# Side-chain swaps in a minibinder against a DUF393 protein

The target is a DUF393 domain-containing protein from Spartinivicinus.

Target sequence: MDKIIIYYDAVCPSCQRDQQWFNHVIDKNKIEWCDINENKEALLKAGINPKEALTSLHIQLADGAIVNDIDAYIALLKLSPWLRVIAWVMNFKMIKHYLHIIYQKSVHERLKKSNRLP

Starting binder sequence: GPPEDDEDLAEVSARFVRDVRNFVRRAVRRIRESPSSEEVKRLVDELVELVARLGDEFSPFMAMALAPAYIFLLLFDALYYRRRRRRRRRQ

Structure prediction before any mutation:
């Protein structure tokens, strides 16, 4: 039984709050959380650049495909019947474009404040 | 430690609601005073910065998912409310 693997930054408080939200609404049997700070070998084996893993959420789907950024959030939300409507709205091209900008600005400020810019 | 850990969810949510509502009020006023595509672009940039700050302070998912929904509701209410006031004055 293959799970979706979520590569997240466990040092980041806002990322931890995201994890808590997703653990609350998604079946835990479908997902596995992998801290990018403690599992660099797993990142490299998956073909994920560790620097890019700091700047956006990366997930590995059950079929092995890697998805990141807003597309990763969309894929996670689709796992919950309650949140699929939100995923559908986020997938509109113009909405996704602005969400990506917002997300990257937020990540950049977070990494700058913690002196972890790649 | 950073003070972000001392702020509870209710306080962050209240600030989110207030900041977004105040932004919408200012945006409507600025568009009325200077209706141009350049002013709309500036307001979009300001909105992006507001939502990014909320994502950094609270939760990226919550900011990205809830801010657009709340902004749509505020704009809809403002537009619908004005139409109802205009109809009442005809009476």

All structures and binding effects described here are computational predictions, not experimental measurements.

## F58Y and M64L

Q: What happens when the binder takes F58Y, ending helix 2, and M64L, in helix 3?

A: The modelled interface improves greatly, and this candidate becomes the parent sequence. Y58 keeps the backbone hydrogen bond to target R17, while L64 lies against target I70, Y73, L99 and Y103, as methionine did. Binder L9, V12 and P60 gain contacts with target W21, R17 and Y73, respectively. The less flexible leucine may suit this hydrophobic patch, but neither swap can be credited alone.

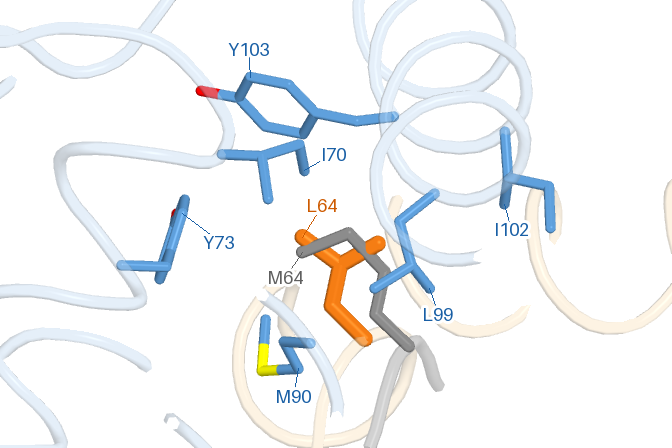
M64L among target I70, Y73, L99 and Y103, with the old side chain gray, the new one orange and target residues blue. Only one of the repeated predictions is pictured each time, with dashes for its possible hydrogen bonds; the text goes by what most predictions agree on, which may be fewer bonds.

## S59N

Q: How does asparagine fare at S59, in the binder's loop between helices 2 and 3?

A: It is predicted to bind far worse, so serine stays. S59 hydrogen-bonds to target D18, whereas the N59 candidate cannot be placed reliably on the target. Asparagine can also donate hydrogen bonds, so size or geometry is the likelier problem.

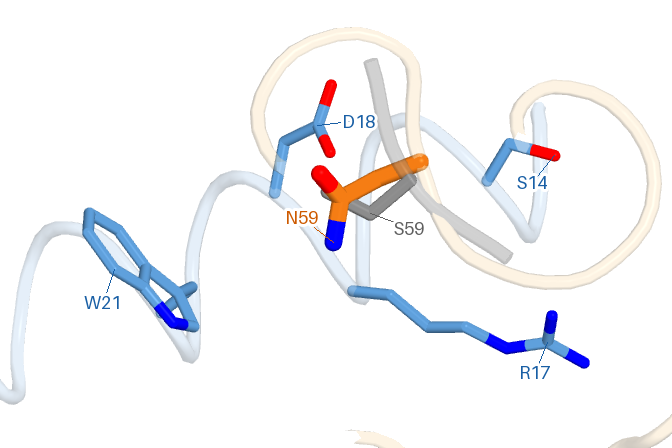
S59N beside target S14, R17, D18 and W21.

## F61L and L66A

Q: What follows from F61L and L66A, both in binder helix 3?

A: The candidate falls far behind in the prediction and is dropped. F61 nestles among target W21, F22, L77 and L83; leucine loses the last two and meets Y73 instead. A66 gives up a marginal contact with target W21, which binder M62 also leaves. The missing ring is a plausible cause, though this pair cannot establish that.

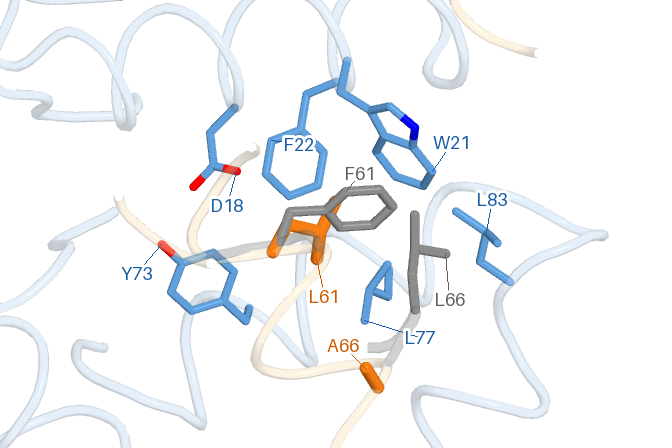
F61L and L66A, with target W21, F22, Y73, L77 and L83.

## E49D

Q: What does shortening the acidic side chain with E49D do in binder helix 2?

A: The modelled interface improves, and D49 joins the parent sequence. Glutamate both rests against target K105 and forms a salt bridge with it; aspartate keeps just the bridge. A shorter side chain may make that charge pair with less loss of freedom.

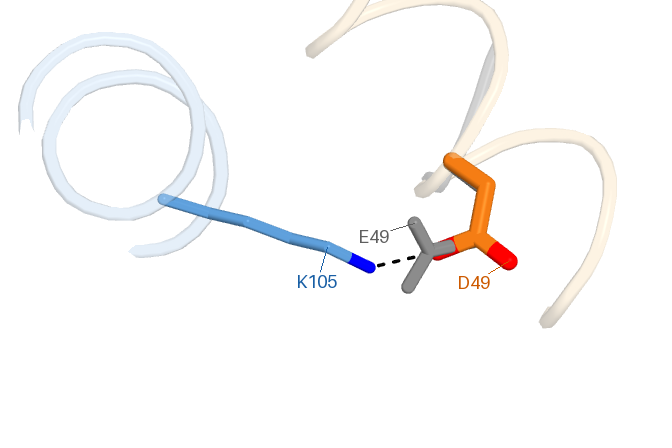
E49D beside target K105.

## R86G

Q: Does R86G, late in binder helix 3, make a difference?

A: Predicted binding is about the same, and the parent sequence stands. Neither arginine nor glycine has a lasting contact with the target, which probably explains the indifference.

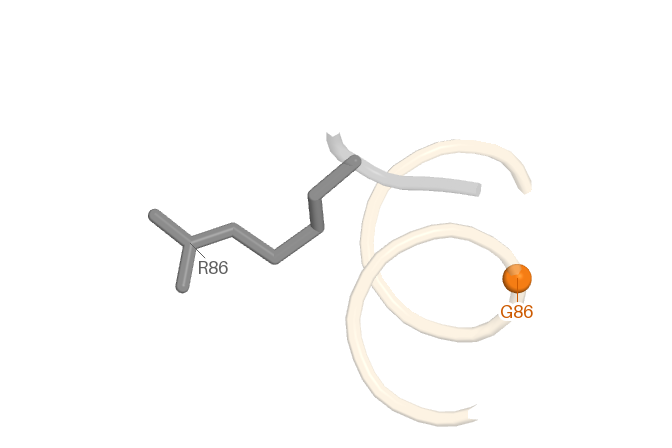
R86G, with the old binder overlaid on the new pose and no target residue near enough to draw.

## L9I and P60N

Q: How does the binder respond to L9I in helix 1 with P60N in helix 3?

A: It is predicted to bind worse, and neither swap is kept. I9 retains target W21 but loses Q20. Proline fits against target S14, D18, Y73 and Y103; asparagine keeps the tyrosines, loses S14, and hydrogen-bonds to S106 and, through backbone, to D18. The new bonds may not repay the lost packing, but either swap could be responsible.

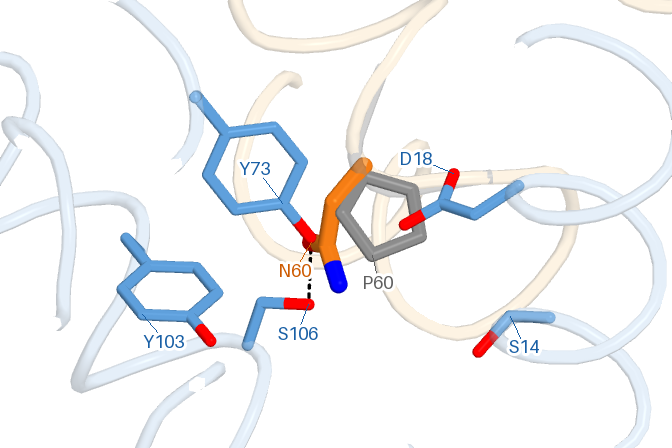
P60N among target S14, D18, Y73, Y103 and S106.

## F61P

Q: What is the effect of proline at binder position 61?

A: The modelled interface deteriorates sharply, so F61 remains. No dependable bound arrangement emerges. Proline lacks both the aromatic ring and the backbone NH that could donate a hydrogen bond to target D18, and both losses may matter.

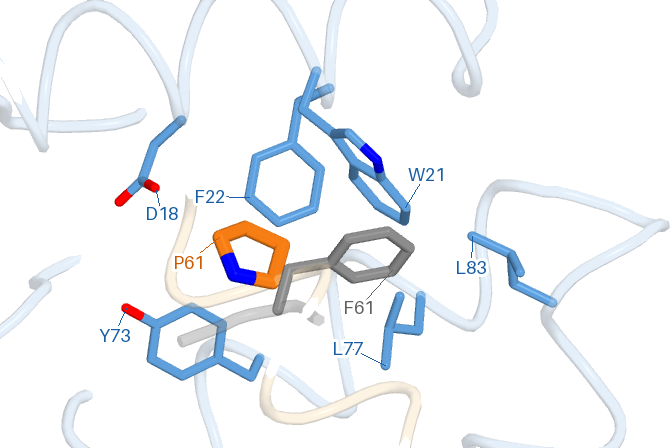
F61P with target D18, W21, F22, L77 and L83.

## D56V

Q: Where does D56V, near the end of binder helix 2, leave the design?

A: It comes out ahead in the prediction and becomes the parent sequence. Valine gives up aspartate's salt bridge to target K113, but keeps the backbone hydrogen bond to S106 and the contact with R110, and now also presses against S106. Exposed salt bridges often contribute little, so close nonpolar packing may be worth more here.

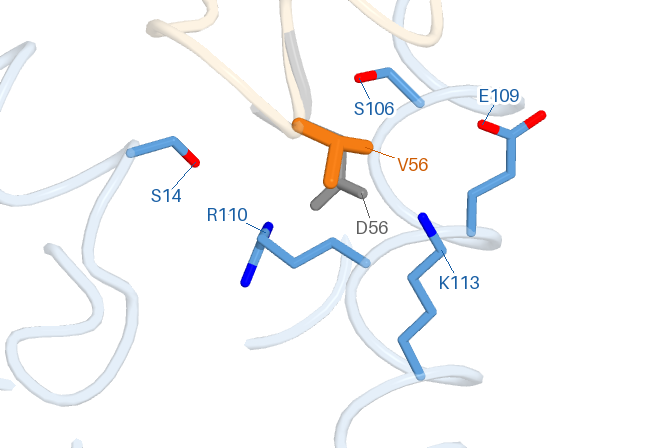
D56V near target S106, R110 and K113.

## D5P and F72L

Q: What comes of D5P, in the binder's opening loop, with F72L in helix 3?

A: The prediction is essentially level, and neither swap is adopted. D5 only grazes target Q16 and Q20, while P5 settles against P13. Position 72 has no stable target contact with either side chain. Elsewhere, binder E4 gains a backbone hydrogen bond to target R17 and binder L66 meets target W21, but binder L9 leaves R17. These shifts may offset one another.

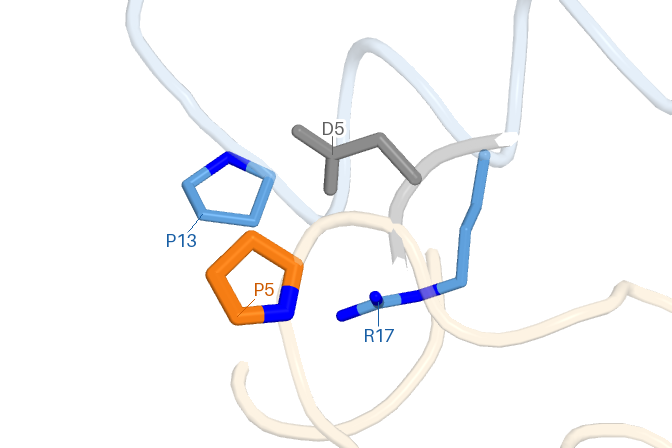
D5P near target P13 and R17, with the old binder overlaid on the new pose.

## A69I

Q: How does the larger side chain of A69I fare in binder helix 3?

A: Predicted binding hardly changes, so alanine stays. Isoleucine reaches target I86, where alanine had no consistent partner. An added hydrophobic contact does not necessarily bring a gain.

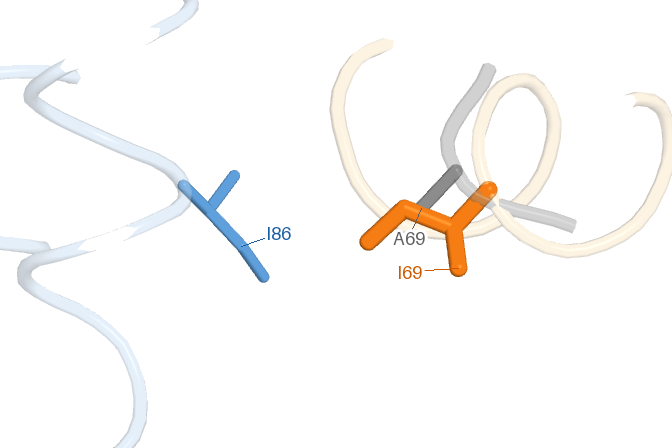
A69I beside target I86.

## V12A

Q: What happens when V12A trims a side chain in binder helix 1?

A: The modelled interface deteriorates, and valine is retained. V12 leans on target R17, which alanine scarcely reaches, and binder P60 also loses target Y73. Valine may cover the nonpolar stretch of the arginine and help seat the binder.

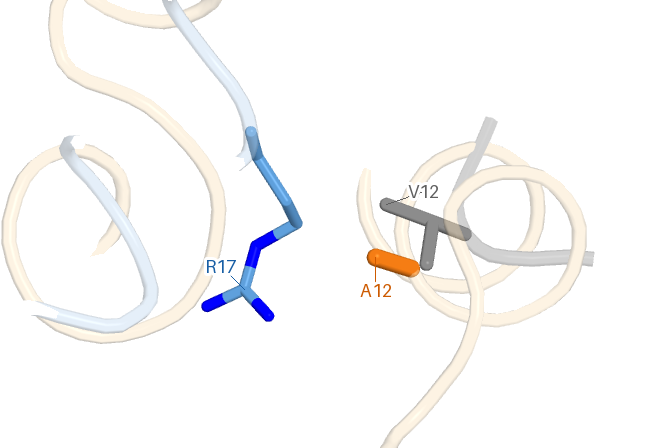
V12A beside target R17.

## M62L

Q: What does leucine do in place of binder M62, in helix 3?

A: The candidate comes out behind in the prediction and is set aside. Both side chains lie against target W21, but binder S59 loses its packing against target D18. Flexible methionine may fit the tryptophan ring in a way that branched leucine cannot without disturbing the nearby loop.

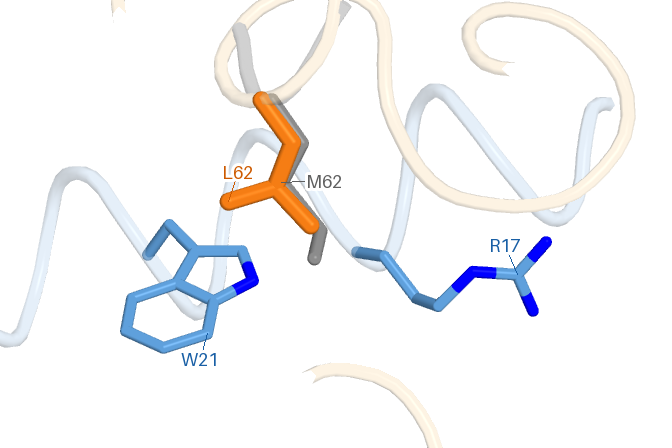
M62L near target R17 and W21.

## F61L and P68A

Q: What results from pairing F61L with P68A in binder helix 3?

A: Predicted binding is much worse, and both swaps are discarded. L61 loses target W21 and L83 while gaining Y73. A68 makes firmer contact with target L99 than proline did, but binder V12 and S59 lose packing against target R17, and S59 against D18 too. The two swaps' effects cannot be separated here.

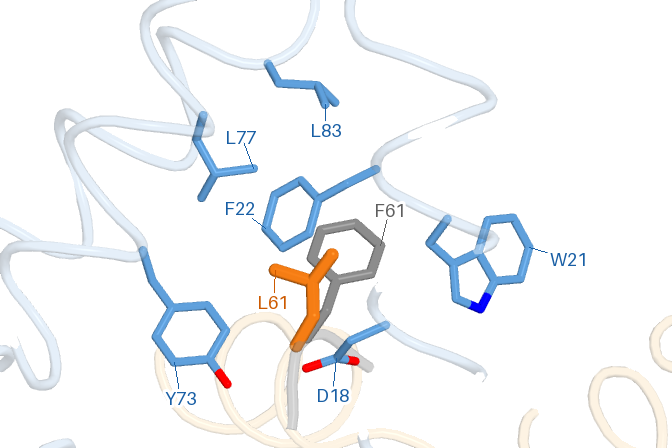
F61L among target W21, F22, Y73, L77 and L83.

## V44I

Q: How does V44I, one extra carbon in binder helix 2, affect the prediction?

A: The modelled interface deteriorates greatly, so valine stays. Neither residue holds a target contact in this comparison, so direct contacts do not explain the result. Binder L9 and V12 lose target R17, and binder V48 moves from target I102 to K105, hinting at a shift in how the helices sit.

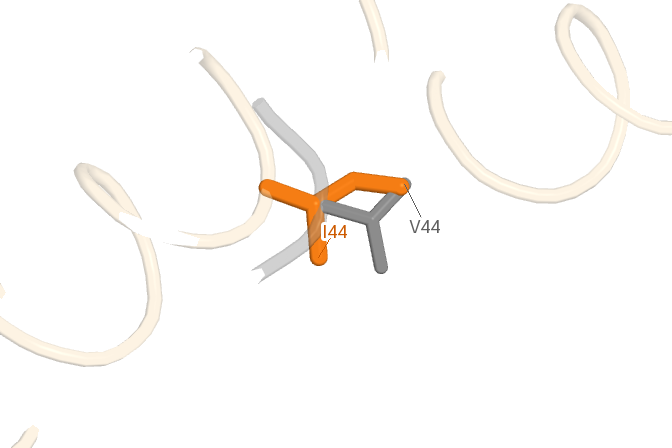
V44I, with no target residue near enough to draw.

## F61L

Q: What does the binder swap F61L do by itself?

A: It is predicted to bind far worse, and phenylalanine is kept. Leucine preserves the backbone hydrogen bond to target D18 and contacts with W21, F22 and L77, but trades L83 for Y73. This swap alone is enough for a large setback. Every L61 candidate loses target L83, suggesting that the pocket needs the ring's reach and shape.

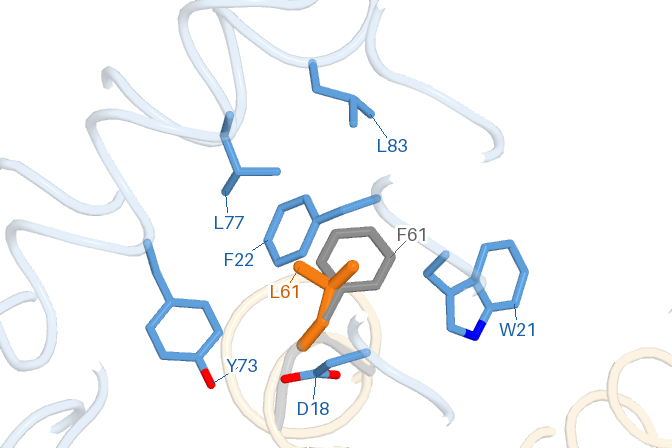
F61L with target D18, W21, F22, Y73, L77 and L83.

## A65I

Q: What changes with A65I in binder helix 3?

A: The candidate roughly ties in the prediction and is not carried forward. Isoleucine sits against target L77, I86 and M90, which alanine only brushes. Other contacts rearrange: binder L64 gains target I102, for instance, while binder G55 loses its backbone hydrogen bond to target S14. Gains and losses may cancel.

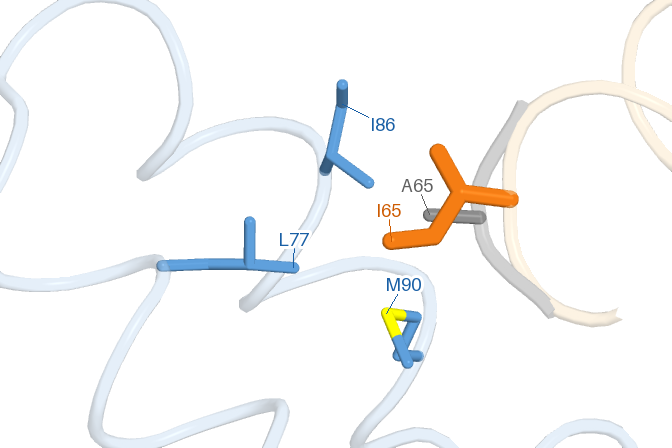
A65I against target L77, I86 and M90.

## A52L

Q: How does A52L play out in binder helix 2?

A: It lands far behind in the prediction, so alanine remains. A52 sits against target K105 and S106, with a backbone hydrogen bond to S106. Leucine adds target I102 but loses that bond, and the salt bridge from binder D49 to target K105 disappears. The extra bulk probably wedges the helices apart.

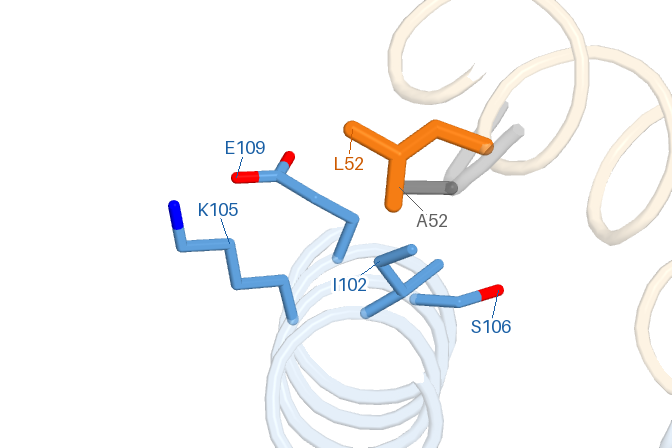
A52L near target I102, K105 and S106.

## L64A

Q: What is the outcome of L64A in binder helix 3?

A: Predicted binding is much worse, and leucine stays. L64 fills the space by target Y73, L99 and Y103; with alanine, the binder's placement becomes uncertain. Both methionine and leucine occupy this patch, so a methyl group is probably too small.

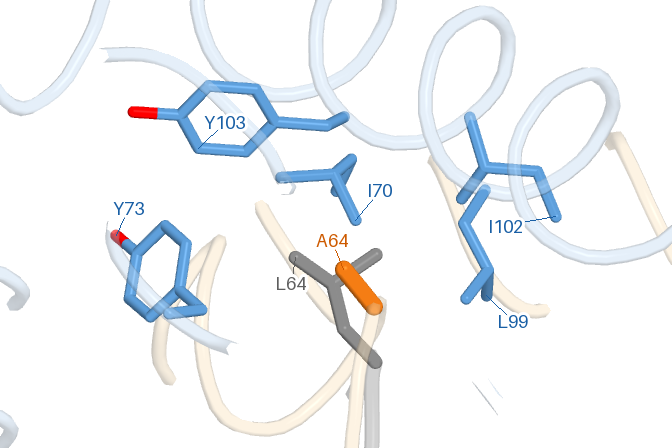
L64A among target I70, Y73, L99, I102 and Y103.

## What this target wants from a binder

The best design carries E49D, D56V, F58Y and M64L. It is predicted to bind far better than the starting binder, with a confidently modelled interface.

Final binder sequence: GPPEDDEDLAEVSARFVRDVRNFVRRAVRRIRESPSSEEVKRLVDELVDLVARLGVEYSPFMALALAPAYIFLLLFDALYYRRRRRRRRRQ

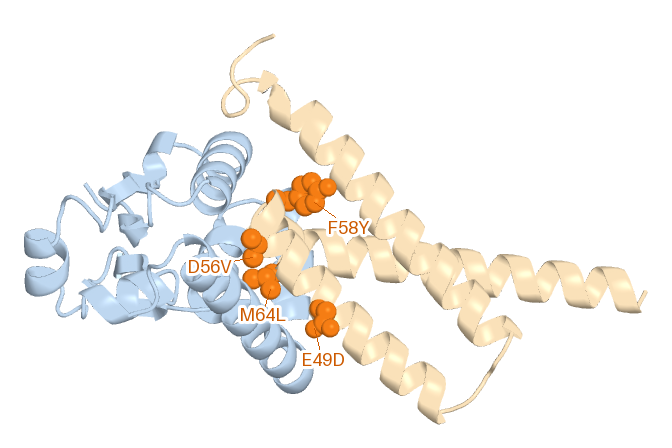
The final complex, with the target pale blue, the binder pale orange and side chains that differ from the start as orange spheres.

The predictions favor a hydrophobic center on binder helix 3: phenylalanine at 61 for target W21, F22, L77 and L83, a leucine-sized residue at 64 for target Y73, L99 and Y103, and methionine at 62 against target W21. Just before them, a small serine at 59 hydrogen-bonds to target D18. Binder Y58, P60 and L9 are worth retaining, although their swaps appear only in pairs.

Around this center, the predictions favor alanine at 52 and valine at 56 against target S106, aspartate at 49 for target K105, and valine at 12 against target R17. They disfavor leucine or proline at 61, alanine at 12 or 64, leucine at 52 or 62, asparagine at 59 and isoleucine at 44. Extra hydrophobic bulk at 65 or 69 brings new contacts but no clear predicted benefit.